Designing a minibinder against ZapC

The starting design was a 72-residue minibinder that laid its beta strands and adjoining loops against the cell division protein ZapC from Celerinatantimonas.

Target sequence: MLLHPNKNWHWLFDSKLQRMTLLLGEQMQFVSELEGRKMSSAASQAGEFTCEQTQDYLYLLEVLEGIDWPDPIKVQTALNALTMKYYHKPMMPQSWFFVQGSEMQPCQFGELIQLKTQKSLAWFMVVEAEPTSALCMYLDKELWLSDAKSMSQFDVIKVMRDRIIEPESVKQYARAV

Starting binder sequence: MKIKIEEYKYYTQLMYLDEETGEWRTIIIFIKDPDDPNVYEVYVAGEDEDDVTKFKMSREEAEKLIELLKKL

Co-folded model of the target and the binder:
């Protein structure tokens, strides 16, 4: 079942979990993957689930509609993407983990893209798009960036847009999953 | 300590090698603004692992920064 925003949706940092959470009403909550130490100063203003956040959430659900995922996974993906967009602290681009292309690729919030390590091709959602870089959220279970560093599902990394794989690859992911 | 400069079509960065992890990490990166060729977007690493300062700099300001750094 896809969750729909309502007036009871309210952001709250949980100090015991050290995680940004979203209260959904009726004793339900979403616990995000955003750790307290990675939160921006904007998180101190977090509270009401805004109209802009509602618009973004519904847009992300539309993006995910074509993917054959369980509804709970789509909700978790969309809510983590929103959490990272609004409340993650600024990151240095860490593009060196990924193969570089010849051109800066266009991208936008919510877009499904691929980045390529030396060993694998990996799927991400763009959670924030800047003119030359993108904050990208990992969608699968585990990605090794190097011998010493890995990403888990919904971890974010910032990269220059010349690491984004050209659009033809994205069509394959949207159809195959 | 090992350091290097990497130059790309749209950006240039100064990096150091973190010998404990074996990872090259960015100290500062200058990124050409695609909408304004005379402006750079600059990221500077902070003291905390995840902290970064981001700001814009004109080409003229970058040239003056070079003059400043030569005085150090």
């Amino acid at each position: 079942m896809l969750l729909h925003p309502n007036k009871n949706w309210h952001w709250l940092f949980d100090s015991k979990l050290q995680r940004m959470t979203l209260l959904l009403g009726e004793q339900m909550q979403f616990v995000s993957e955003l750790e307290g130490r990675k939160m921006s100063s904007a998180a101190s203003q977090a509270g009401e689930f805004t109209c802009e956040q509602t618009q973004d959430y519904l847009y992300l659900l539309e993006v995910l509609e074509g993917i054959d995922w369980p509804d709970p996974i789509k909700v978790q993906t969309a809510l983590n993407a929103l959490t990272m967009k609004y409340y993650h602290k600024p990151m240095m681009p860490q593009s060196w983990f990924f193969v570089q292309g010849s051109e800066m690729q266009p991208c936008q919030f919510g877009e499904l893209i691929q980045l390529k390590t030396q060993k694998s091709l990996a799927w991400f959602m763009v959670v924030e798009a800047e003119p030359t870089s993108a904050l990208c959220m990992y969608l699968d279970k585990e990605l090794w960036l190097s011998d010493a560093k890995s990403m888990s599902q919904f971890d974010v990394i910032k990269v220059m847009r010349d690491r984004i794989i050209e659009p033809e690859s994205v069509k394959q992911y949207a159809r195959a999953v | 300590m090992k350091i290097k400069i990497e130059e790309y079509k749209y950006y240039t960065q100064l990096m150091y090698l973190d010998e404990e992890t074996g990872e090259w990490r960015t100290i500062i990166i200058f990124i050409k603004d695609p909408d304004d060729p005379n402006v750079y977007e600059v990221y500077v690493a902070g003291e905390d692992e995840d902290d970064v300062t981001k700001f814009k700099m004109s080409r003229e300001e970058a040239e003056k920064l070079i003059e400043l750094l030569k005085k150090l």

Binder residues T26, Y43 and V52 covered the target's loop from P90 to P93, with T26 also reaching target W96. Nearby, binder Y11 and I31 rested against target M160, while binder D50 and D51 formed salt bridges with target R37 and K89.

Every structure and binding outcome described here was computed, with nothing measured in the laboratory. At each step, a script made swaps in the working design, the best so far, and the variant was compared with it.

Step 1. With E23D and T26K, predicted binding was reduced. On the binder's third strand, E23 had lain against target F97, and T26 against target M92 and W96. The variant could not be placed reliably. A charged lysine may suit that nonpolar patch poorly, but the swaps were not separated, and neither was kept.

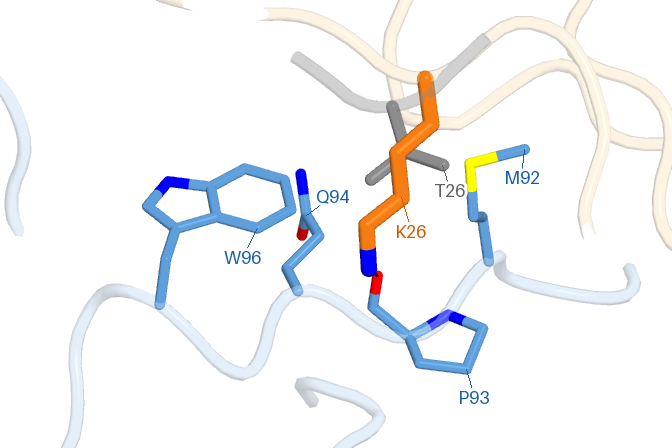
T26K near target M92, P93, Q94 and W96, with the old side chain gray, the new one orange and target residues blue. Here and below, any dashes link polar atoms that lie close in one sampled model; only those that persist from model to model count as bonds in the text.

Step 2. E23A and R25S, on the same strand, underperformed in silico. Binder E23 had touched target F97 and R25 had grazed target W96, but no dependable arrangement emerged for the variant. Shorter side chains may have left these aromatic rings less covered. The starting design stayed.

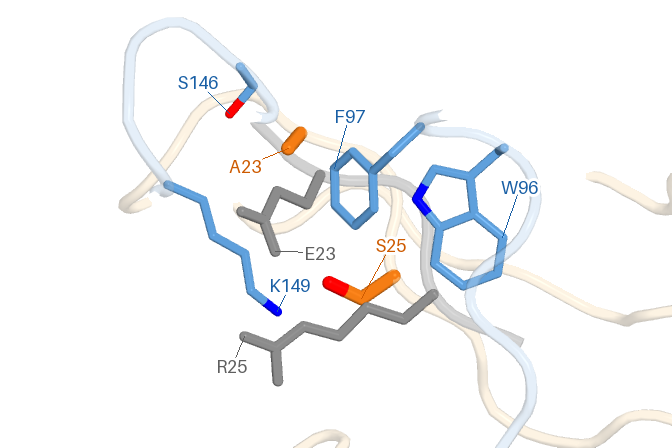
E23A and R25S beside target W96, F97, S146 and K149.

Step 3. V52M left predicted binding essentially unchanged. On the fifth strand, methionine met the same target residues as valine: P90, M91 and M92. Binder A45 gained contact with target M92, while binder Y43 lost its hydrogen bond to target E130. Either nonpolar side chain seemed acceptable, and valine was retained.

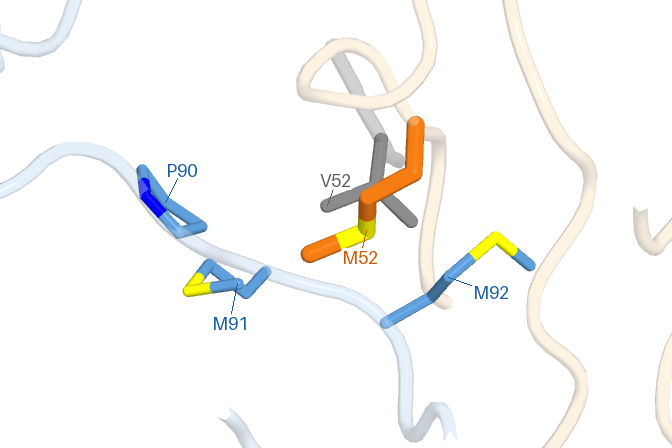
V52M with target P90, M91 and M92.

Step 4. Together, K9S and Y10E were predicted to strengthen binding. In this binder loop, position 9 had no consistent target contact before or after, and glutamate touched target M104 as tyrosine had. Elsewhere, binder Y8 and Y11 gained hydrogen bonds to target Q100, and binder I29 met target M160. The benefit may therefore have been indirect, through the loop's positioning. Both swaps entered the working design.

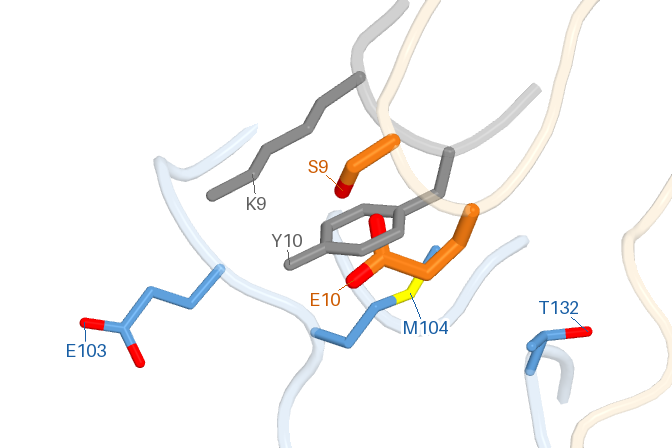
K9S and Y10E near target E103, M104 and T132.

Step 5. I29Y outperformed the working design in silico. Isoleucine, on the third strand, had contacted only target M160. Tyrosine also reached target M92 and P93, and hydrogen-bonded to the P93 backbone and to S95. A broad ring with a polar tip plausibly suited this mix of nonpolar surface and polar groups. Binder D50 also gained a backbone hydrogen bond with target M92, although binder Y43 lost its bond to target K158. The swap was carried forward.

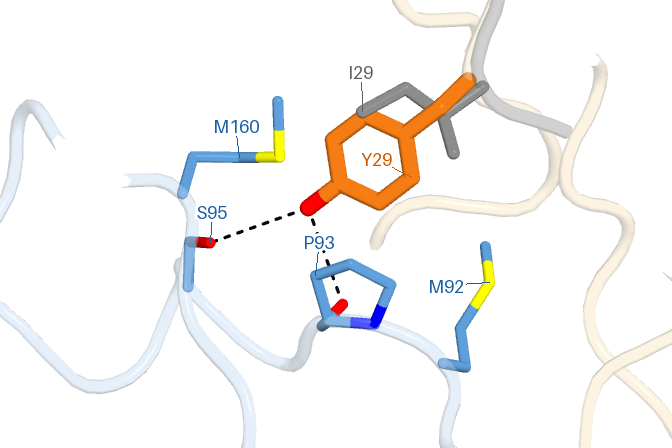
I29Y among target M92, P93, S95 and M160.

Step 6. Y29G with A45E sharply reduced predicted binding. Glycine removed the ring that had spanned target M92, P93 and M160, while glutamate put a charge on the fourth strand where alanine had touched target M92. Either could explain why the variant had no trustworthy placement. Both were discarded.

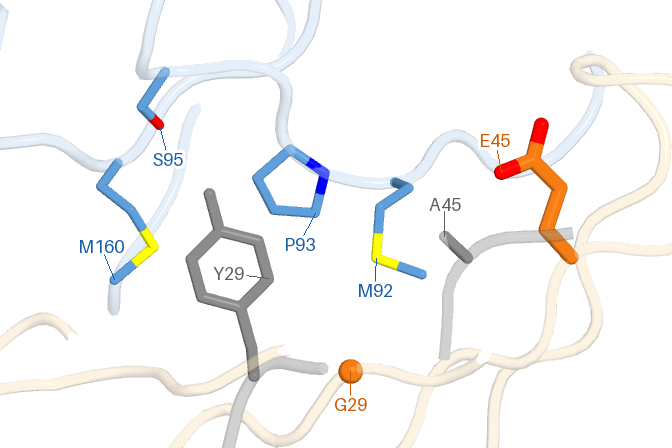
Y29G and A45E with target M92, P93, S95 and M160.

Step 7. The pair E23D and A45Y underperformed by a wide margin in silico. Binder E23 had been resting against target W96, and A45 against target M92. The new complex was too uncertain to interpret. Tyrosine may have crowded a spot that fitted alanine, though the shorter acid could also have contributed. Neither was adopted.

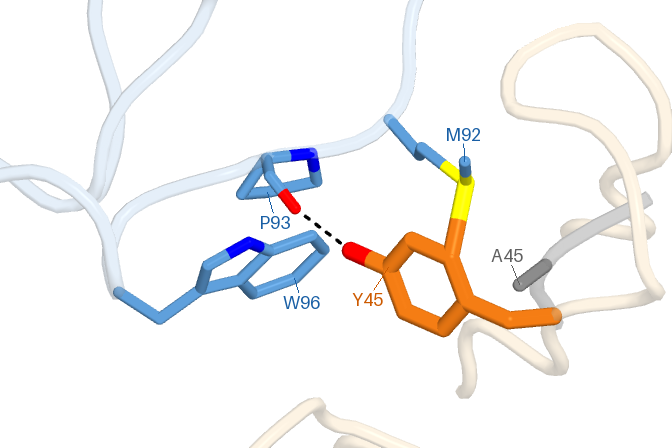
A45Y beside target M92, P93 and W96.

Step 8. Predicted binding improved with E23M and K54I. Binder position 23 moved from target W96 to F97, offering an uncharged, flexible chain to the aromatic ring. On the fifth strand, K54 had sat near the similarly charged target K158, whereas isoleucine only brushed target P90. Better nonpolar contact, relief of repulsion, or both may have helped. Binder Y43 regained its hydrogen bond to target K158, and binder D50 exchanged its contacts with target M91 and M92 for a salt bridge to R37. Both swaps were kept.

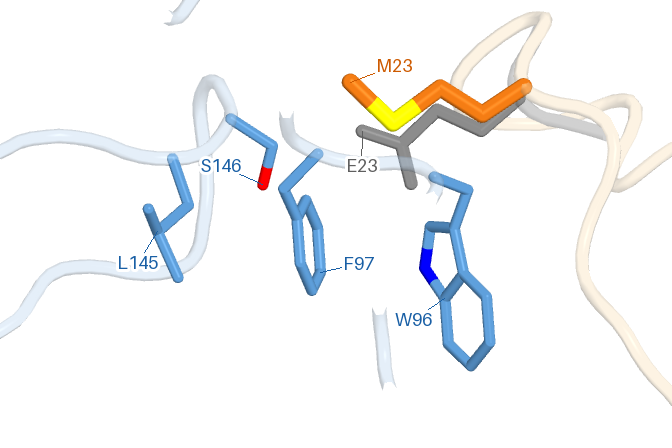
E23M near target W96, F97, L145 and S146.

Step 9. Y11K was predicted to weaken binding greatly. Tyrosine, on the second strand, had lain against target M104, M160 and D162, hydrogen-bonding to the last. Lysine kept M160 but formed a salt bridge with target E130 and a hydrogen bond to S133. The binder shifted, and its Y8 lost hold of target Q100. The new charge pair apparently could not compensate, so tyrosine stayed.

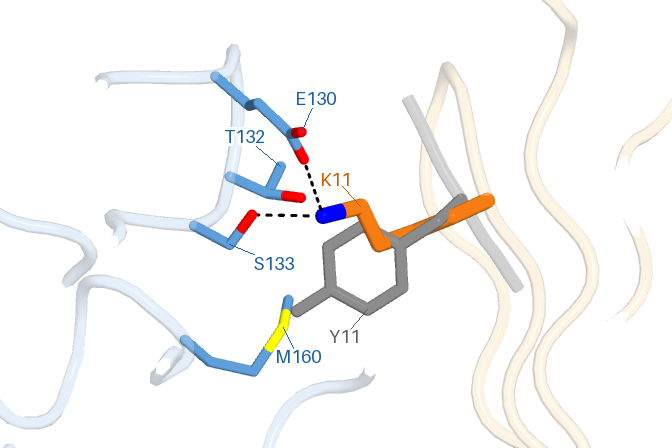
Y11K with target E130, T132, S133 and M160, the old binder overlaid on the new pose.

Step 10. With Y11F, predicted binding fell steeply. Phenylalanine preserved the ring but lacked the hydroxyl, the likely source of the hydrogen bond to target D162. No reliable pose was found, suggesting that a ring alone was insufficient here. The swap was dropped.

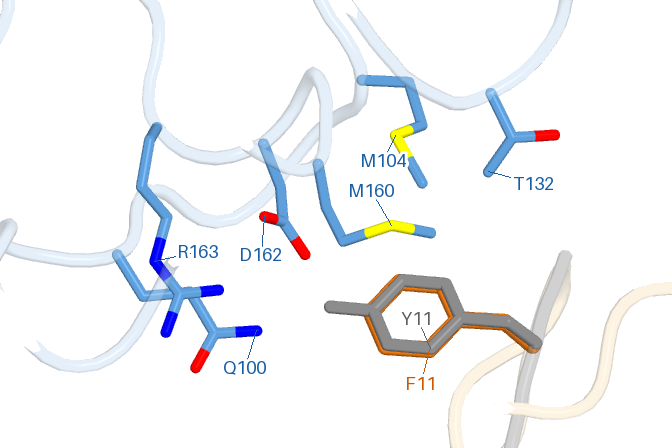
Y11F overlaid on the earlier design's pose, with target Q100, M104, T132, M160, D162 and R163.

Step 11. Combining Y11E and Y29F greatly reduced predicted binding. Glutamate retained target M160 but lost M104 and D162, whose negative charge might have repelled it. Phenylalanine retained target P93 and M160 but lost M92 and the hydrogen bond to the P93 backbone. This step could not apportion the loss between the swaps, and both were set aside.

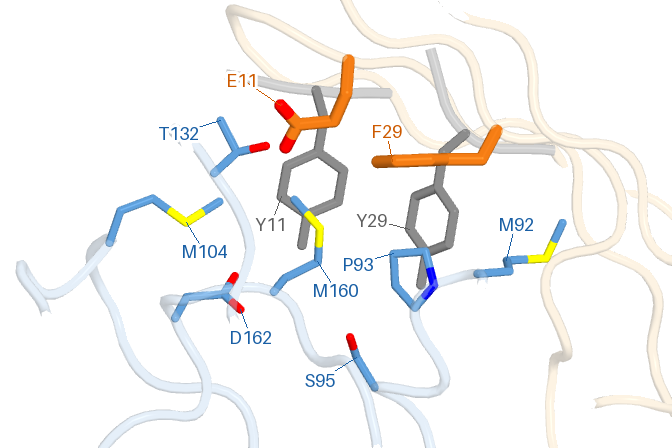
Y11E and Y29F among target M92, P93, S95, M104, T132, M160 and D162.

Step 12. Y29F alone underperformed heavily in silico. The ring still touched target M92, P93 and M160, but the hydrogen bond to the P93 backbone was gone. Binder R25 and A45 also lost contact with target W96 and M92, respectively. Since only a hydroxyl had been removed, that group probably helped seat the binder. Tyrosine remained.

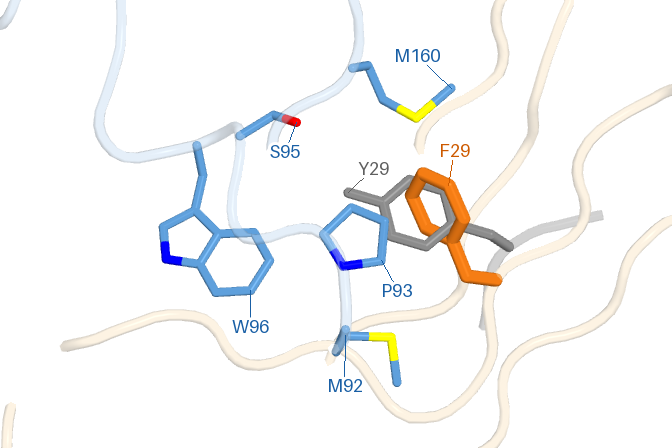
Y29F with target M92, P93, S95, W96 and M160.

Step 13. A45Y and E49A were predicted to weaken binding substantially. Where alanine had touched target M92, tyrosine reached target W96 and hydrogen-bonded to the P93 backbone, a bond that binder Y29 lost. In a binder loop, E49A gave up a hydrogen bond to target Q94 and a salt bridge to K149 for contact with W96. The new tyrosine may have displaced Y29, but the missing salt bridge could also have mattered. Neither swap was kept.

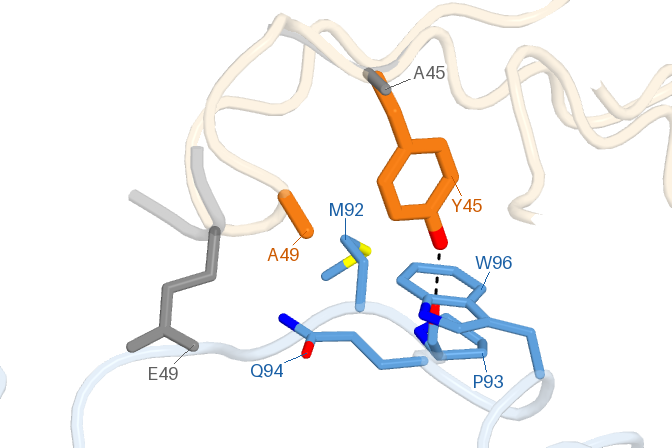
E49A and A45Y near target M92, P93, Q94 and W96, the old binder overlaid on the new pose.

Step 14. After I31S, predicted binding was much reduced. Isoleucine, on the third strand, had covered target T132 and M160, and the serine variant had no credible placement. A small polar side chain probably left too little nonpolar contact there. Isoleucine was retained.

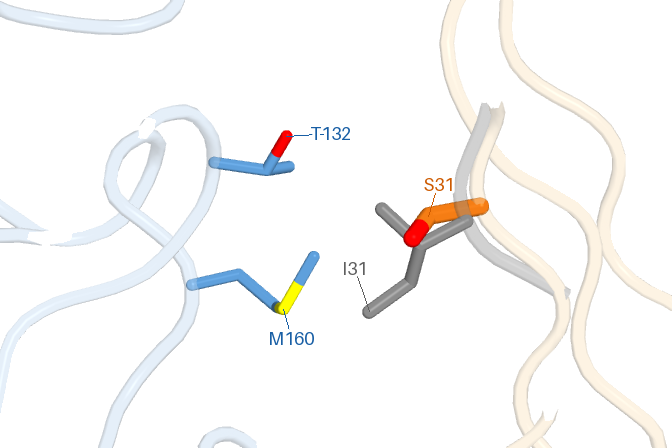
I31S overlaid on the earlier design's pose, beside target T132 and M160.

Step 15. Y43K with V52F fell far short of the working design in silico. On the fourth strand, Y43 had touched target M92 and P93 and hydrogen-bonded to E130 and K158, while binder V52 had covered target P90 to M92. The variant's position was unresolved. Lysine might have repelled target K158, or phenylalanine might have fitted worse than the flexible methionine tolerated earlier. Both were rejected.

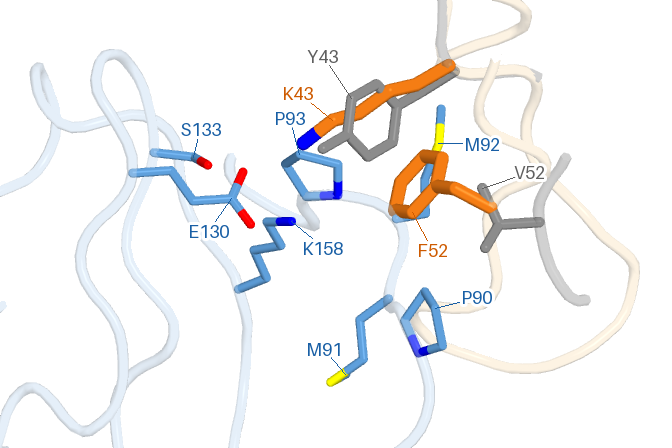
Y43K and V52F overlaid on the earlier design's pose, with target P90, M91, M92, P93, E130, S133 and K158.

Step 16. Y8G and T26A weakened predicted binding considerably. In its binder loop, Y8 had rested against and hydrogen-bonded to target Q100, whereas glycine only skimmed Q100 and D162. Alanine kept threonine's contacts with target M92 and W96. The contacts pointed toward the lost tyrosine, though neither swap was tried alone. The working design stood.

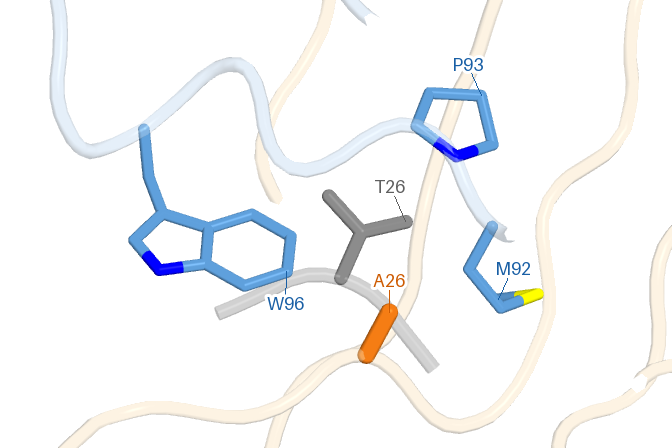
T26A next to target M92, P93 and W96.

Step 17. L69S improved predicted binding. This position in the binder's helix had no lasting target contact as either leucine or serine. Binder M23 gained contact with target W96, but the contacts did not explain how so distant a swap helped. It was kept.

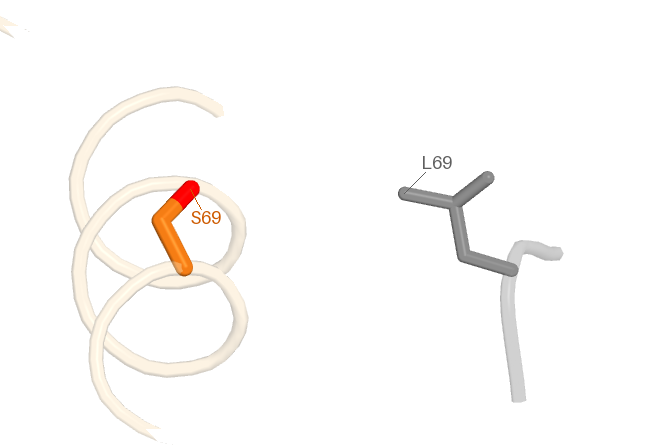
L69S, with the old binder overlaid on the new pose and no target residue close enough to draw.

The best design overall carried K9S, Y10E, E23M, I29Y, K54I and L69S. It far outperformed the starting design in silico, and its interface was predicted with confidence.

Final binder sequence: MKIKIEEYSEYTQLMYLDEETGMWRTIIYFIKDPDDPNVYEVYVAGEDEDDVTIFKMSREEAEKLIELSKKL

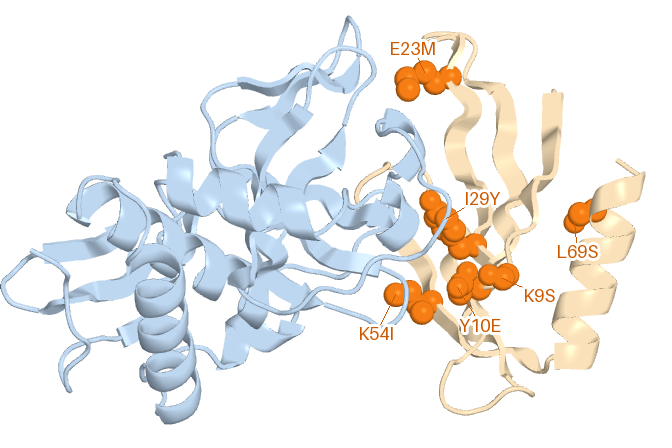
The final complex, with the target pale blue, the binder pale orange and side chains that differ from the start as orange spheres.

The predictions favored a binder that covered the target's nonpolar surface around M92, P93 and M160 while hydrogen-bonding at its edges. The clearest preferences were for tyrosine at binder position 29, bonding to the target's P93 backbone and S95, tyrosine at 11, bonding to target Q100, D162 and R163, and nonpolar bulk at 31, against target T132 and M160. Binder position 52 accepted valine or methionine.

Evidence from paired swaps, which was less specific, favored keeping binder Y8 and Y43, a small residue at 45, methionine at 23 beside target W96 and F97, and an uncharged residue at 54. The acidic binder loop of E49, D50 and D51 paired with target K149, R37 and K89, though none of these salt bridges was tested alone. The predictions argued against removing the hydroxyl at binder position 11 or 29, putting a charge at 11, or making 31 small and polar, and more tentatively against bulk or charge at 45.